The target is an anti-sigma regulatory factor (Ser/Thr protein kinase) from Virgisporangium.

Target sequence: MAVRPVDEAILLRFEFDRDAITAVRHDIAGLATAAGLAGLRLEGFVLAVNEIMTNAVRHGGGRGLLLLMRTAAGLRCVISDKGSGEPARFDGRALPPTDATGGRGLWLARHLCDSFDVETGGDGTRVQLTMAI

Starting minibinder sequence: MSRRELMREIRRLAKELYDLVRARGIESEDVRNNAVAALFRAEKPGYGDERFDEILEVVRYGIELVREHLPPDDPVGQRLLERLEEIEEAAKAR

Predicted complex (target, then binder):
């Protein structure tokens, strides 16, 4: 049995759908506040998580899984979905055209956190973001 | 205009955008969230042309969005656009 490092702890694990987003957002805000985020950084983190969850519902099959973890450096949040069967073409690195489907939420979220990674494929989308504390 | 001066000016513009959106009570989530992102990026410490370009991209888009929610002749909206254009021109001269 391997001993895990004690510098990461799961604060929240939740499978969400459209109806749960508001409640999950409230929980995320409380947990981030308790971890030490405040002000604009807290507002930005909550908005980023909200955009990513909304993206999962709208473009990833209506459901997603959220993991929030306390790390040595701060917070890490991973949001994933199983997709609707086609990979997304946008990874949030560039502002998509005004007539593109989706992608603006990921572009916005990338600007609202300290680091942001997205992997999109036939098995869905997985987004990881961090905030230093 | 020096790099430090350009960063100061774009940061100031990001704050003005954020304050305008709040003062006018604009309810569009896109407008409000983009103004938060612009200020978030502008207040993040850092250096270099890549960071300036990132802030500029968000601020430019935010000004476009807010102006869609203002009268076409709104003097504050016009001033934001003029200042953006001055910053963009000064950045091109580098």
């Amino acid at each position: 049995m391997a001993v895990r490092p004690v510098d990461e702890a799961i604060l929240l694990r939740f499978e969400f759908d459209r109806d749960a987003i508001t409640a999950v957002r409230h929980d995320i805000a409380g947990l981030a506040t308790a971890a030490g985020l405040a002000g604009l950084r807290l507002e930005g983190f909550v908005l980023a998580v909200n955009e990513i969850m909304t993206n999962a519902v709208r473009h990833g099959g209506g459901r997603g899984l959220l993991l929030l973890m306390r790390t040595a450096a701060g917070l890490r949040c991973v949001i994933s979905d199983k997709g609707s069967g086609e990979p997304a073409r946008f990874d949030g690195r560039a502002l998509p055209p005004t007539d593109a489907t989706g992608g603006r939420g990921l572009w916005l979220a990338r600007h609202l956190c300290d680091s942001f990674d997205v992997e999109t494929g036939g098995d869905g989308t997985r987004v990881q973001l961090t905030m230093a504390i | 205009m020096s790099r430090r001066e350009l960063m100061r000016e774009i940061r100031r513009l990001a704050k003005e955008l954020y304050d305008l959106v709040r003062a006018r009570g604009i309810e569009s989530e896109d407008v409000r969230n983009n103004a938060v992102a612009a200020l978030f990026r502008a207040e993040k410490p850092g250096y270099g042309d890549e960071r300036f370009d990132e802030i500029l991209e968000v601020v430019r888009y935010g000004i476009e969005l807010v102006r869609e929610h203002l009268p076409p002749d709104d003097p504050v909206g016009q001033r934001l656009l003029e200042r953006l254009e001055e910053i963009e021109e000064a950045a091109k001269a580098r």

Every structure and outcome described here was computed, and none was measured.

The first mutant, Y18D/A37K, replaced the binder's Tyr18 in helix 1, which grazed target Glu43, and Ala37 in helix 2, which rested against target Leu112. Relative to the starting design, which served as the reference, predicted affinity was greatly lowered. The mutant could not be placed reliably on the target. A long, charged lysine probably fitted poorly where a methyl group had met a leucine, although losing the tyrosine could also have unsettled the binder's fold.

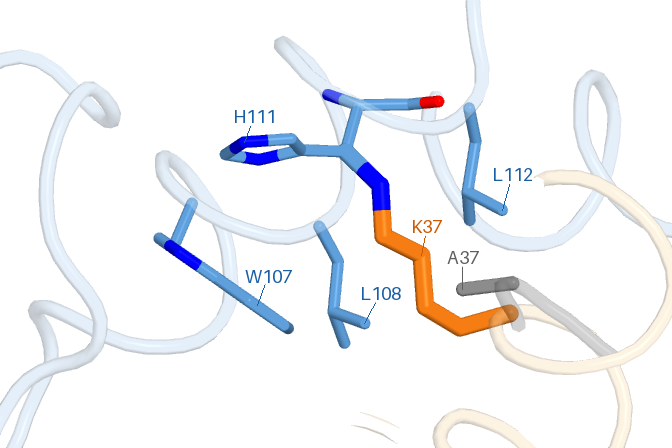
A37K is shown with target Trp107, Leu108, His111 and Leu112, with the old side chain in gray, the new one in orange and the target's residues in blue. Dashes in these pictures mark polar contacts in a single prediction; the text counts only contacts that most of the models share.

N34T changed a helix 2 asparagine that lightly touched target Trp107 and Leu108. Under this mutation, predicted binding was better, and the mutant became the reference. Thr34 itself only brushed Leu108, but the binder's Asp30 gained a salt bridge with target Arg104, and its Leu65 reached target Thr98. The benefit may therefore have been indirect, with the compact threonine letting the helices settle differently against the target.

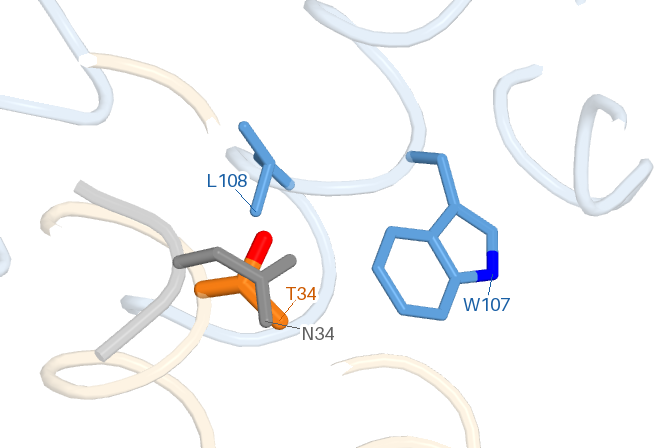
N34T is shown with target Trp107 and Leu108.

E68L replaced a helix 3 glutamate that was hydrogen-bonded to Thr98, in a target loop. When introduced into the reference, it severely impaired predicted binding. Leu68 made only glancing contact with Thr98, and a new contact between binder Glu57 and target Leu95 did not compensate. A leucine side chain cannot accept a hydrogen bond from a threonine hydroxyl, which suggested that this spot favored the polar carboxylate.

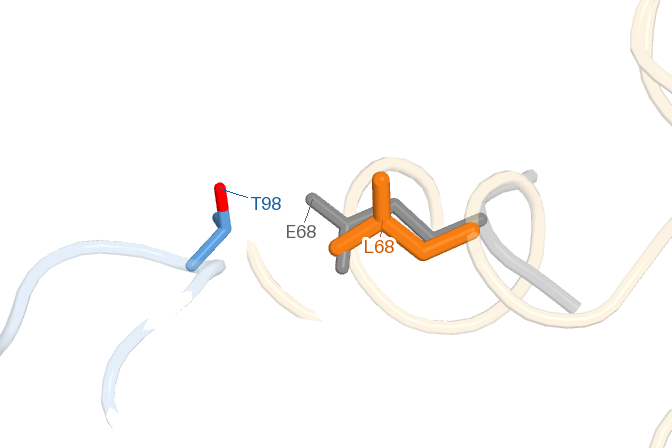
E68L is shown with target Thr98.

D30S removed the helix 2 aspartate that lay against target Arg104 and formed the salt bridge with it. The computed verdict was essentially no change, and the reference was kept. Ser30 still touched Arg104 and hydrogen-bonded to it, while binder Asn33 picked up a hydrogen bond to target Glu51. A short, neutral polar group was apparently an adequate substitute for the charge.

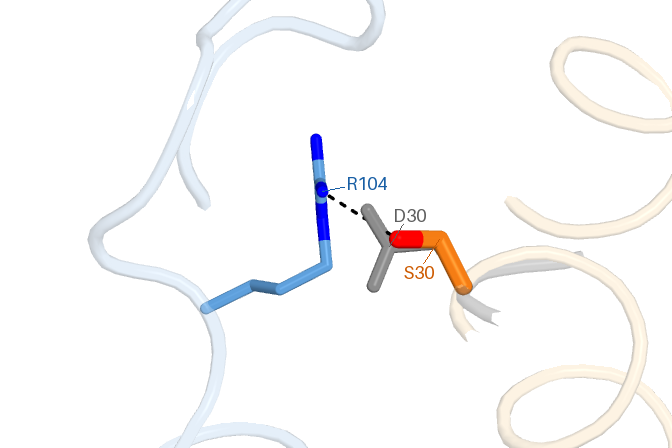
D30S is shown with target Arg104.

F40P replaced the helix 2 phenylalanine that nestled among target Arg41, Leu112, Cys113 and Met131. Predicted affinity fell far below that of the reference, and no dependable binding arrangement emerged. Proline lacks both the reach to fill this largely hydrophobic site and the backbone NH that a helix needs, so the mutation probably cost an anchor and distorted the helix carrying it.

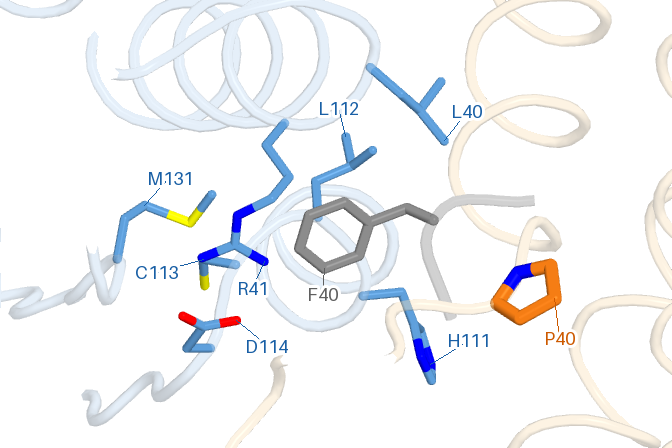
F40P, laid onto the earlier design's pose, is shown with target Arg41, Leu112, Cys113, Met131 and their neighbors.

V36G/E68K altered the binder's Val36, which sat in helix 2 against target Glu43, Leu47 and Leu112, together with Glu68, the partner of target Thr98. With this pair, modelled binding was much worse. Gly36 merely skimmed target Leu40 and Leu112, whereas Lys68 lay against Thr98 and still hydrogen-bonded to it. Glycine probably left a cavity and loosened the helix, but the charge reversal at position 68 may have contributed too.

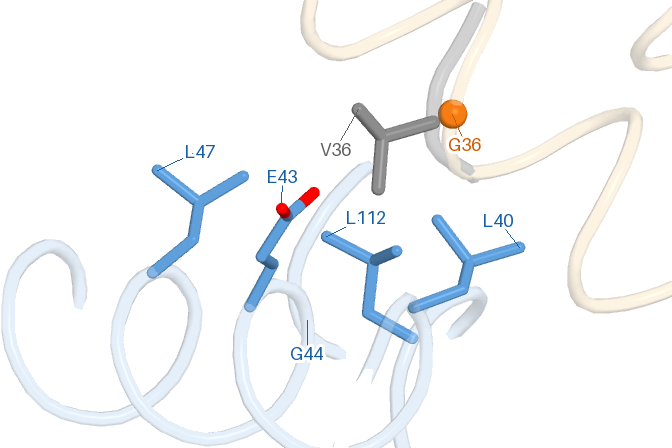
V36G is shown with target Leu40, Glu43, Gly44, Leu47 and Leu112.

L39F/Y61F changed the binder's Leu39, a helix 2 residue touching target Leu40, and its Tyr61 in helix 3. The tyrosine lay against target Leu95, Thr98, Arg104 and Trp107 and hydrogen-bonded to Arg104 and the Pro96 backbone. The two mutations impaired predicted binding. Phe39 still met Leu40, and Phe61 kept the ring's contacts without the hydrogen bonds. Nearby, binder Asp30 drew back from Arg104, and binder Glu64 and Leu65 from Thr98, despite some gains elsewhere. This mutant alone could not show which mutation was responsible.

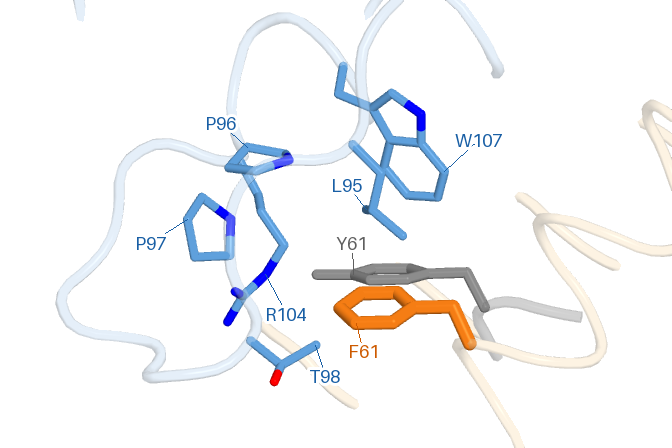
Y61F is shown with target Leu95, Pro96, Pro97, Thr98, Arg104 and Trp107.

E57F/E68Y put aromatic rings in place of two helix 3 glutamates. Glu57 had leaned on target Trp107, formed a salt bridge with Arg110 and hydrogen-bonded to His111, while Glu68 had bonded to target Thr98. The predicted result was a large impairment, and the position of the binder on the target became uncertain. Trading two carboxylates for bulky rings plausibly removed polar pairings and crowded the interface, though the two effects could not be separated.

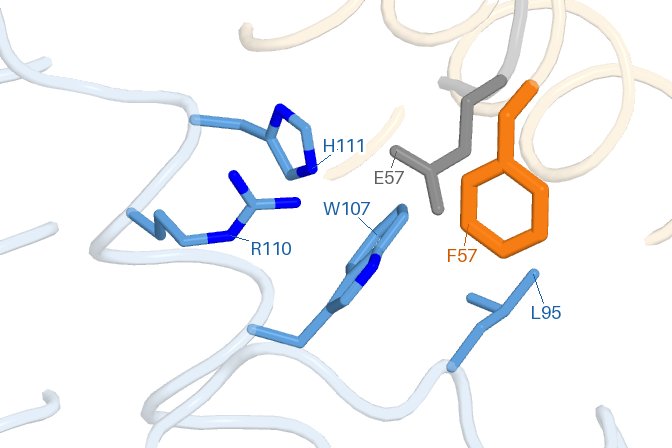
E57F, laid onto the earlier design's pose, is shown with target Leu95, Trp107, Arg110 and His111.

Y61M exchanged the binder tyrosine that spanned target Leu95, Thr98, Arg104 and Trp107 for a flexible, nonpolar side chain. Predicted affinity was neither appreciably raised nor lowered, so the reference stayed. Met61 retained only the contacts with Leu95 and Trp107, and binder Glu57 gained a hydrogen bond to Trp107. Covering those two hydrophobic residues seemed to be the main job of position 61, with the tyrosine's hydrogen bonds adding little.

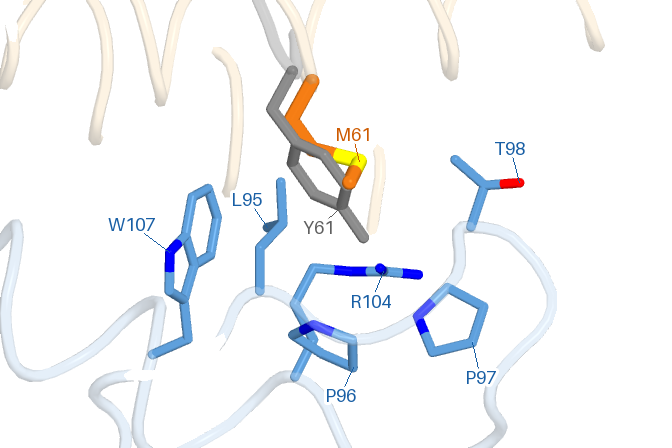
Y61M is shown with target Leu95, Trp107 and the nearby Pro96, Thr98 and Arg104.

E64K/E68I changed two helix 3 glutamates facing target Thr98, of which Glu64 touched it and Glu68 hydrogen-bonded to it. Under these mutations, computed binding was far worse. Both Lys64 and Ile68 contacted Thr98, but the hydrogen bond was gone. As with E68L, nonpolar contact appeared to be a poor replacement for the glutamate, although the added positive charge at position 64 could have shared the blame.

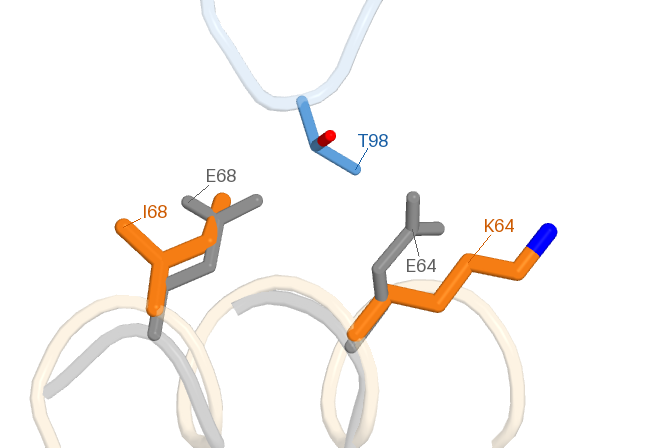
E64K/E68I is shown with target Thr98.

E43Y replaced the binder's Glu43, a helix 2 residue that only just reached target Leu40. On introduction, it sharply impaired predicted binding. Tyr43 made no lasting contact with the target, and binder Asn33 gained a hydrogen bond to target Glu51. These small contact changes did not explain so large a loss.

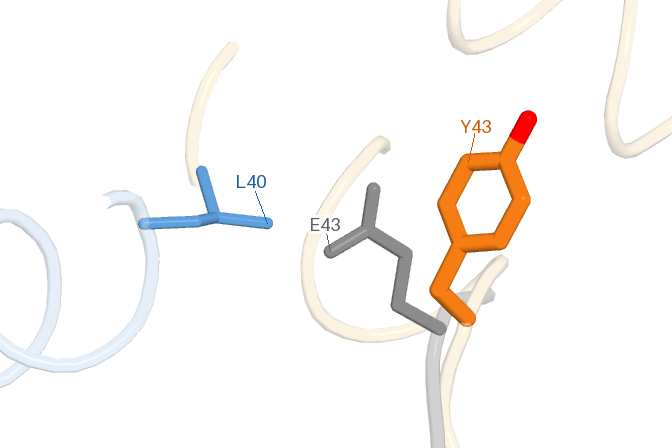
E43Y is shown with target Leu40.

F40L/R41V shortened two neighbors in binder helix 2. Phe40 had occupied the site lined by target Arg41, Leu112, Cys113 and Met131, and the binder's Arg41 had lain on target His111 and hydrogen-bonded to the backbone of Arg110, His111 and Cys113. The predicted verdict was impairment. The new leucine reached only target Leu40 and Leu112, and Val41 touched His111 without any hydrogen bond, although binder Glu54 formed one to that histidine. An underfilled site, the lost backbone bonds or both could have accounted for the decline.

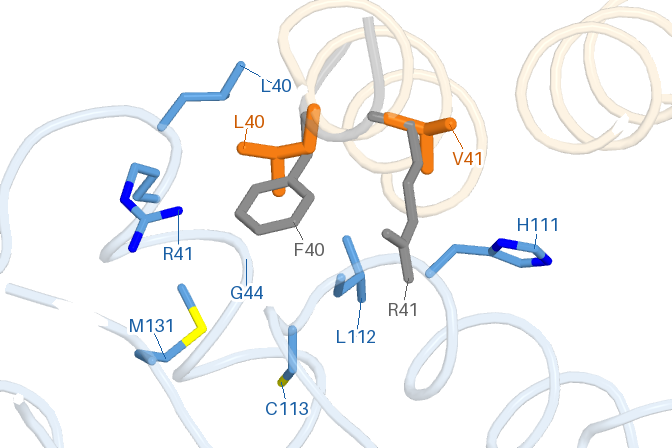
F40L/R41V is shown with target Leu40, Arg41, His111, Leu112, Cys113 and Met131.

D30Q/T34F enlarged two helix 2 residues: Asp30, the salt-bridge partner of target Arg104, and Thr34, which brushed target Leu108. Relative to the reference, predicted affinity was greatly lowered. Gln30 hardly reached Arg104. Phe34 pressed against target Trp107 and Leu108, while binder Tyr61 lost its contact with Trp107. The new ring may have displaced a more useful interaction, and the glutamine failed to preserve the polar link that serine had kept, so either mutation could have mattered.

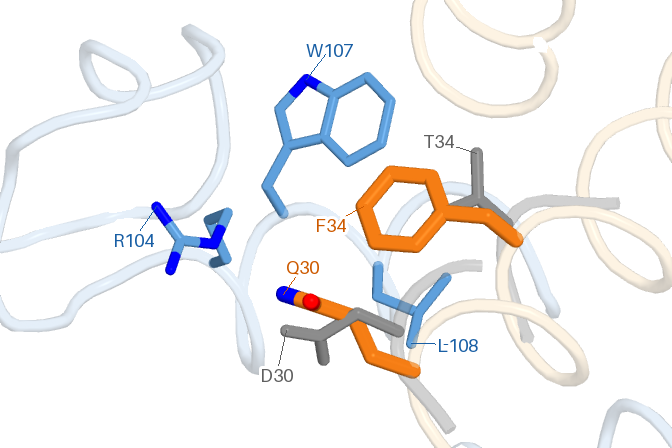
D30Q/T34F is shown with target Arg104, Trp107 and Leu108.

R41Q/D49S changed the binder's Arg41, which bonded to the target backbone at Arg110, His111 and Cys113, and Asp49, a helix 3 residue with no persistent target contact. With this pair, predicted binding was much better, and the mutant became the reference, carrying N34T forward as well. Gln41 still lay on His111 and kept the bond to its backbone, while Ser49 stayed clear of the target. Binder Phe40 gained contact with target Gly44, and binder Lys44 bonded to the Cys113 backbone. A shorter, neutral side chain near target Arg110 may have allowed a closer fit, but an indirect contribution from D49S could not be excluded.

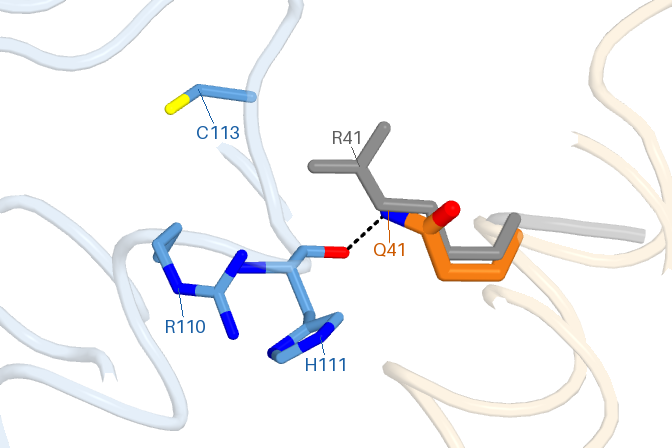
R41Q is shown with target Arg110, His111 and Cys113.

V36F enlarged the binder valine that rested on target Glu43, Leu47 and Leu112. It had little effect on modelled binding and was not carried forward. Phe36 kept Glu43 and Leu112, gave up Leu47 and reached target Leu40 and Gly44. The site evidently had room for a larger hydrophobic group, which seemed to redistribute the contact without improving the fit.

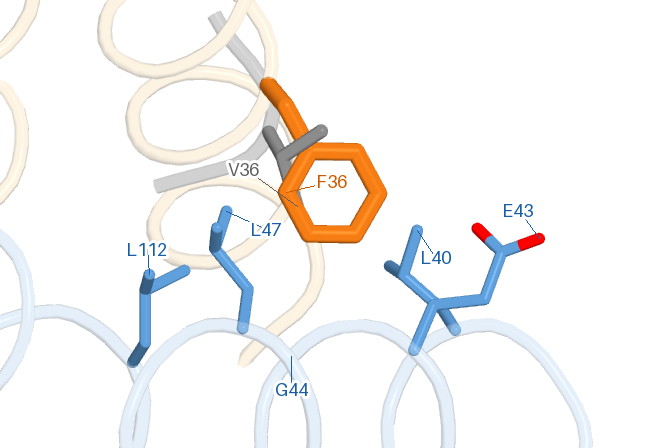
V36F is shown with target Leu40, Glu43, Gly44, Leu47 and Leu112.

F40Y/E43W added a hydroxyl to the binder's Phe40, then in contact with target Arg41, Gly44, Leu112, Cys113 and Met131, and replaced its Glu43, which grazed target Leu40. The computed verdict was a severe impairment. Tyr40 hydrogen-bonded to target Arg41 and Asp114 but lost Gly44 and Met131, and Trp43 leaned on the same arginine. The hydroxyl may have drawn the ring out of its hydrophobic seat. However, an aromatic residue at position 43 had already fared badly alone, so the loss could not be assigned to F40Y.

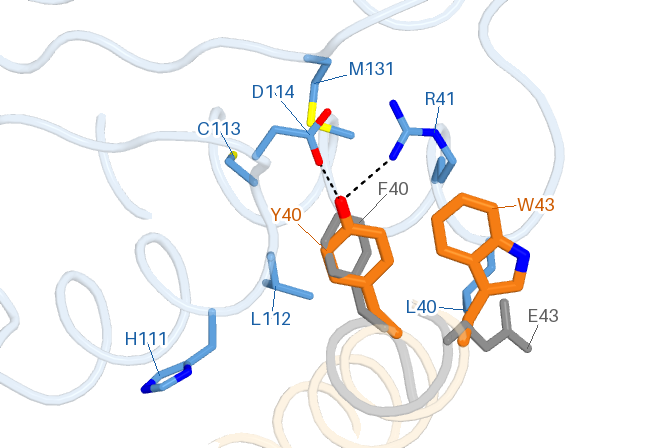
F40Y/E43W is shown with target Leu40, Arg41, Leu112, Cys113, Asp114 and Met131.

Y61F, now on its own, removed the hydroxyl from the binder tyrosine that bonded to target Arg104 and the Pro96 backbone. Predicted affinity stayed about level with the reference, which was retained. Phe61 kept the contacts with target Leu95, Thr98, Arg104 and Trp107, and binder Glu57 gained a hydrogen bond to Trp107. As with methionine, the hydroxyl appeared dispensable. This pointed to L39F, or the combination, as the cause of the earlier L39F/Y61F loss, although the reference had changed in between.

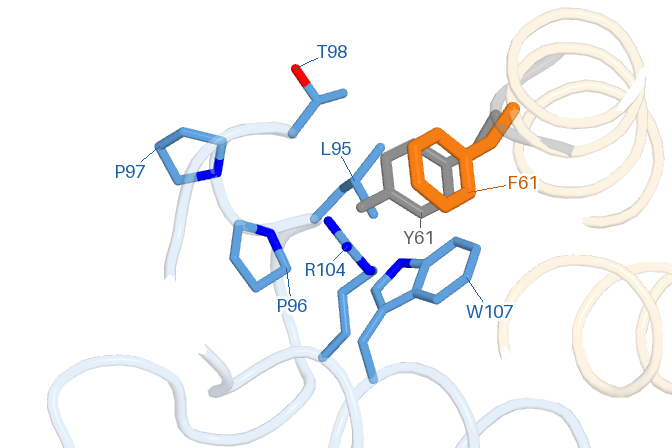
Y61F is shown with target Leu95, Pro96, Pro97, Thr98, Arg104 and Trp107.

E57S/Y61R replaced both the binder glutamate that engaged target Trp107, Arg110 and His111 and the tyrosine that covered target Leu95 and Trp107. Under these mutations, predicted binding was worse. Ser57 no longer held any stable contact with the target. Arg61 still met Leu95 and Trp107 and hydrogen-bonded to Thr98, but it brought a positive charge close to target Arg104. The binder's Phe40 and Lys44 also lost their recently gained contacts. Removing an acid and adding a base probably both suited this arginine-bearing surface poorly.

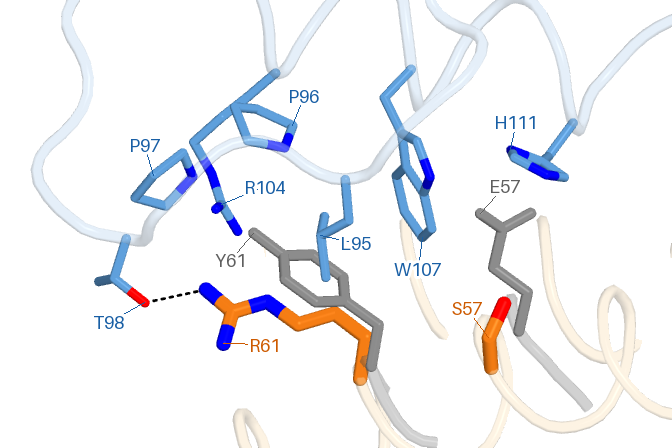
E57S/Y61R is shown with target Leu95, Thr98, Arg104, Trp107 and His111.

The best design overall was N34T/R41Q/D49S, which was predicted to bind far better than the starting design and had a confidently modelled interface.

Final sequence: MSRRELMREIRRLAKELYDLVRARGIESEDVRNTAVAALFQAEKPGYGSERFDEILEVVRYGIELVREHLPPDDPVGQRLLERLEEIEEAAKAR

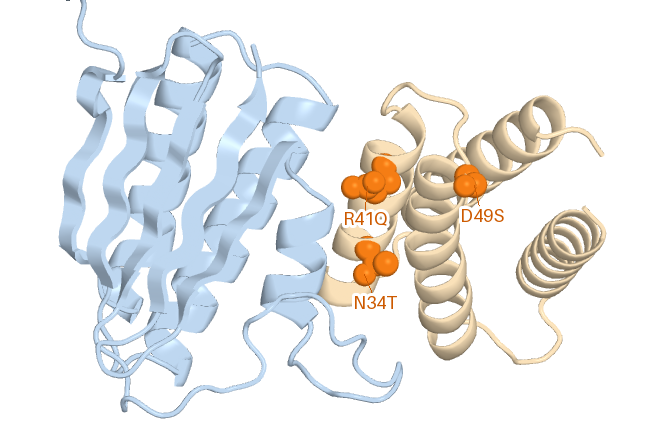
The whole final complex is shown with the target in pale blue, the binder in pale orange and the side chains that differ from the start as orange spheres.

The predictions favored a hydrophobic center on binder helix 2. Phe40 filled the site formed by target Arg41, Gly44, Leu112, Cys113 and Met131, and no mutant replacing it matched the reference. Beside it, target Leu112 was served by a small Ala37 and by valine or phenylalanine at position 36. Around this center, the favored residues were a compact threonine at 34, aspartate or serine at 30 facing target Arg104, and glutamine at 41 against the His111 backbone, the glutamine having been tested only together with Ser49.

On helix 3, the predictions favored a large hydrophobic side chain at 61 over target Leu95 and Trp107, with tyrosine, phenylalanine and methionine about equal. They also favored keeping Glu57 beside target Arg110 and His111, and Glu68 near Thr98, although the latter was not among the final model's main contacts. The clearest things to avoid were proline at 40, leucine at 68 and tyrosine at 43. On the weaker evidence of double mutants, the predictions also argued against glycine at 36, added bulk at 34, 37 or 39, and positive charge next to target Arg104.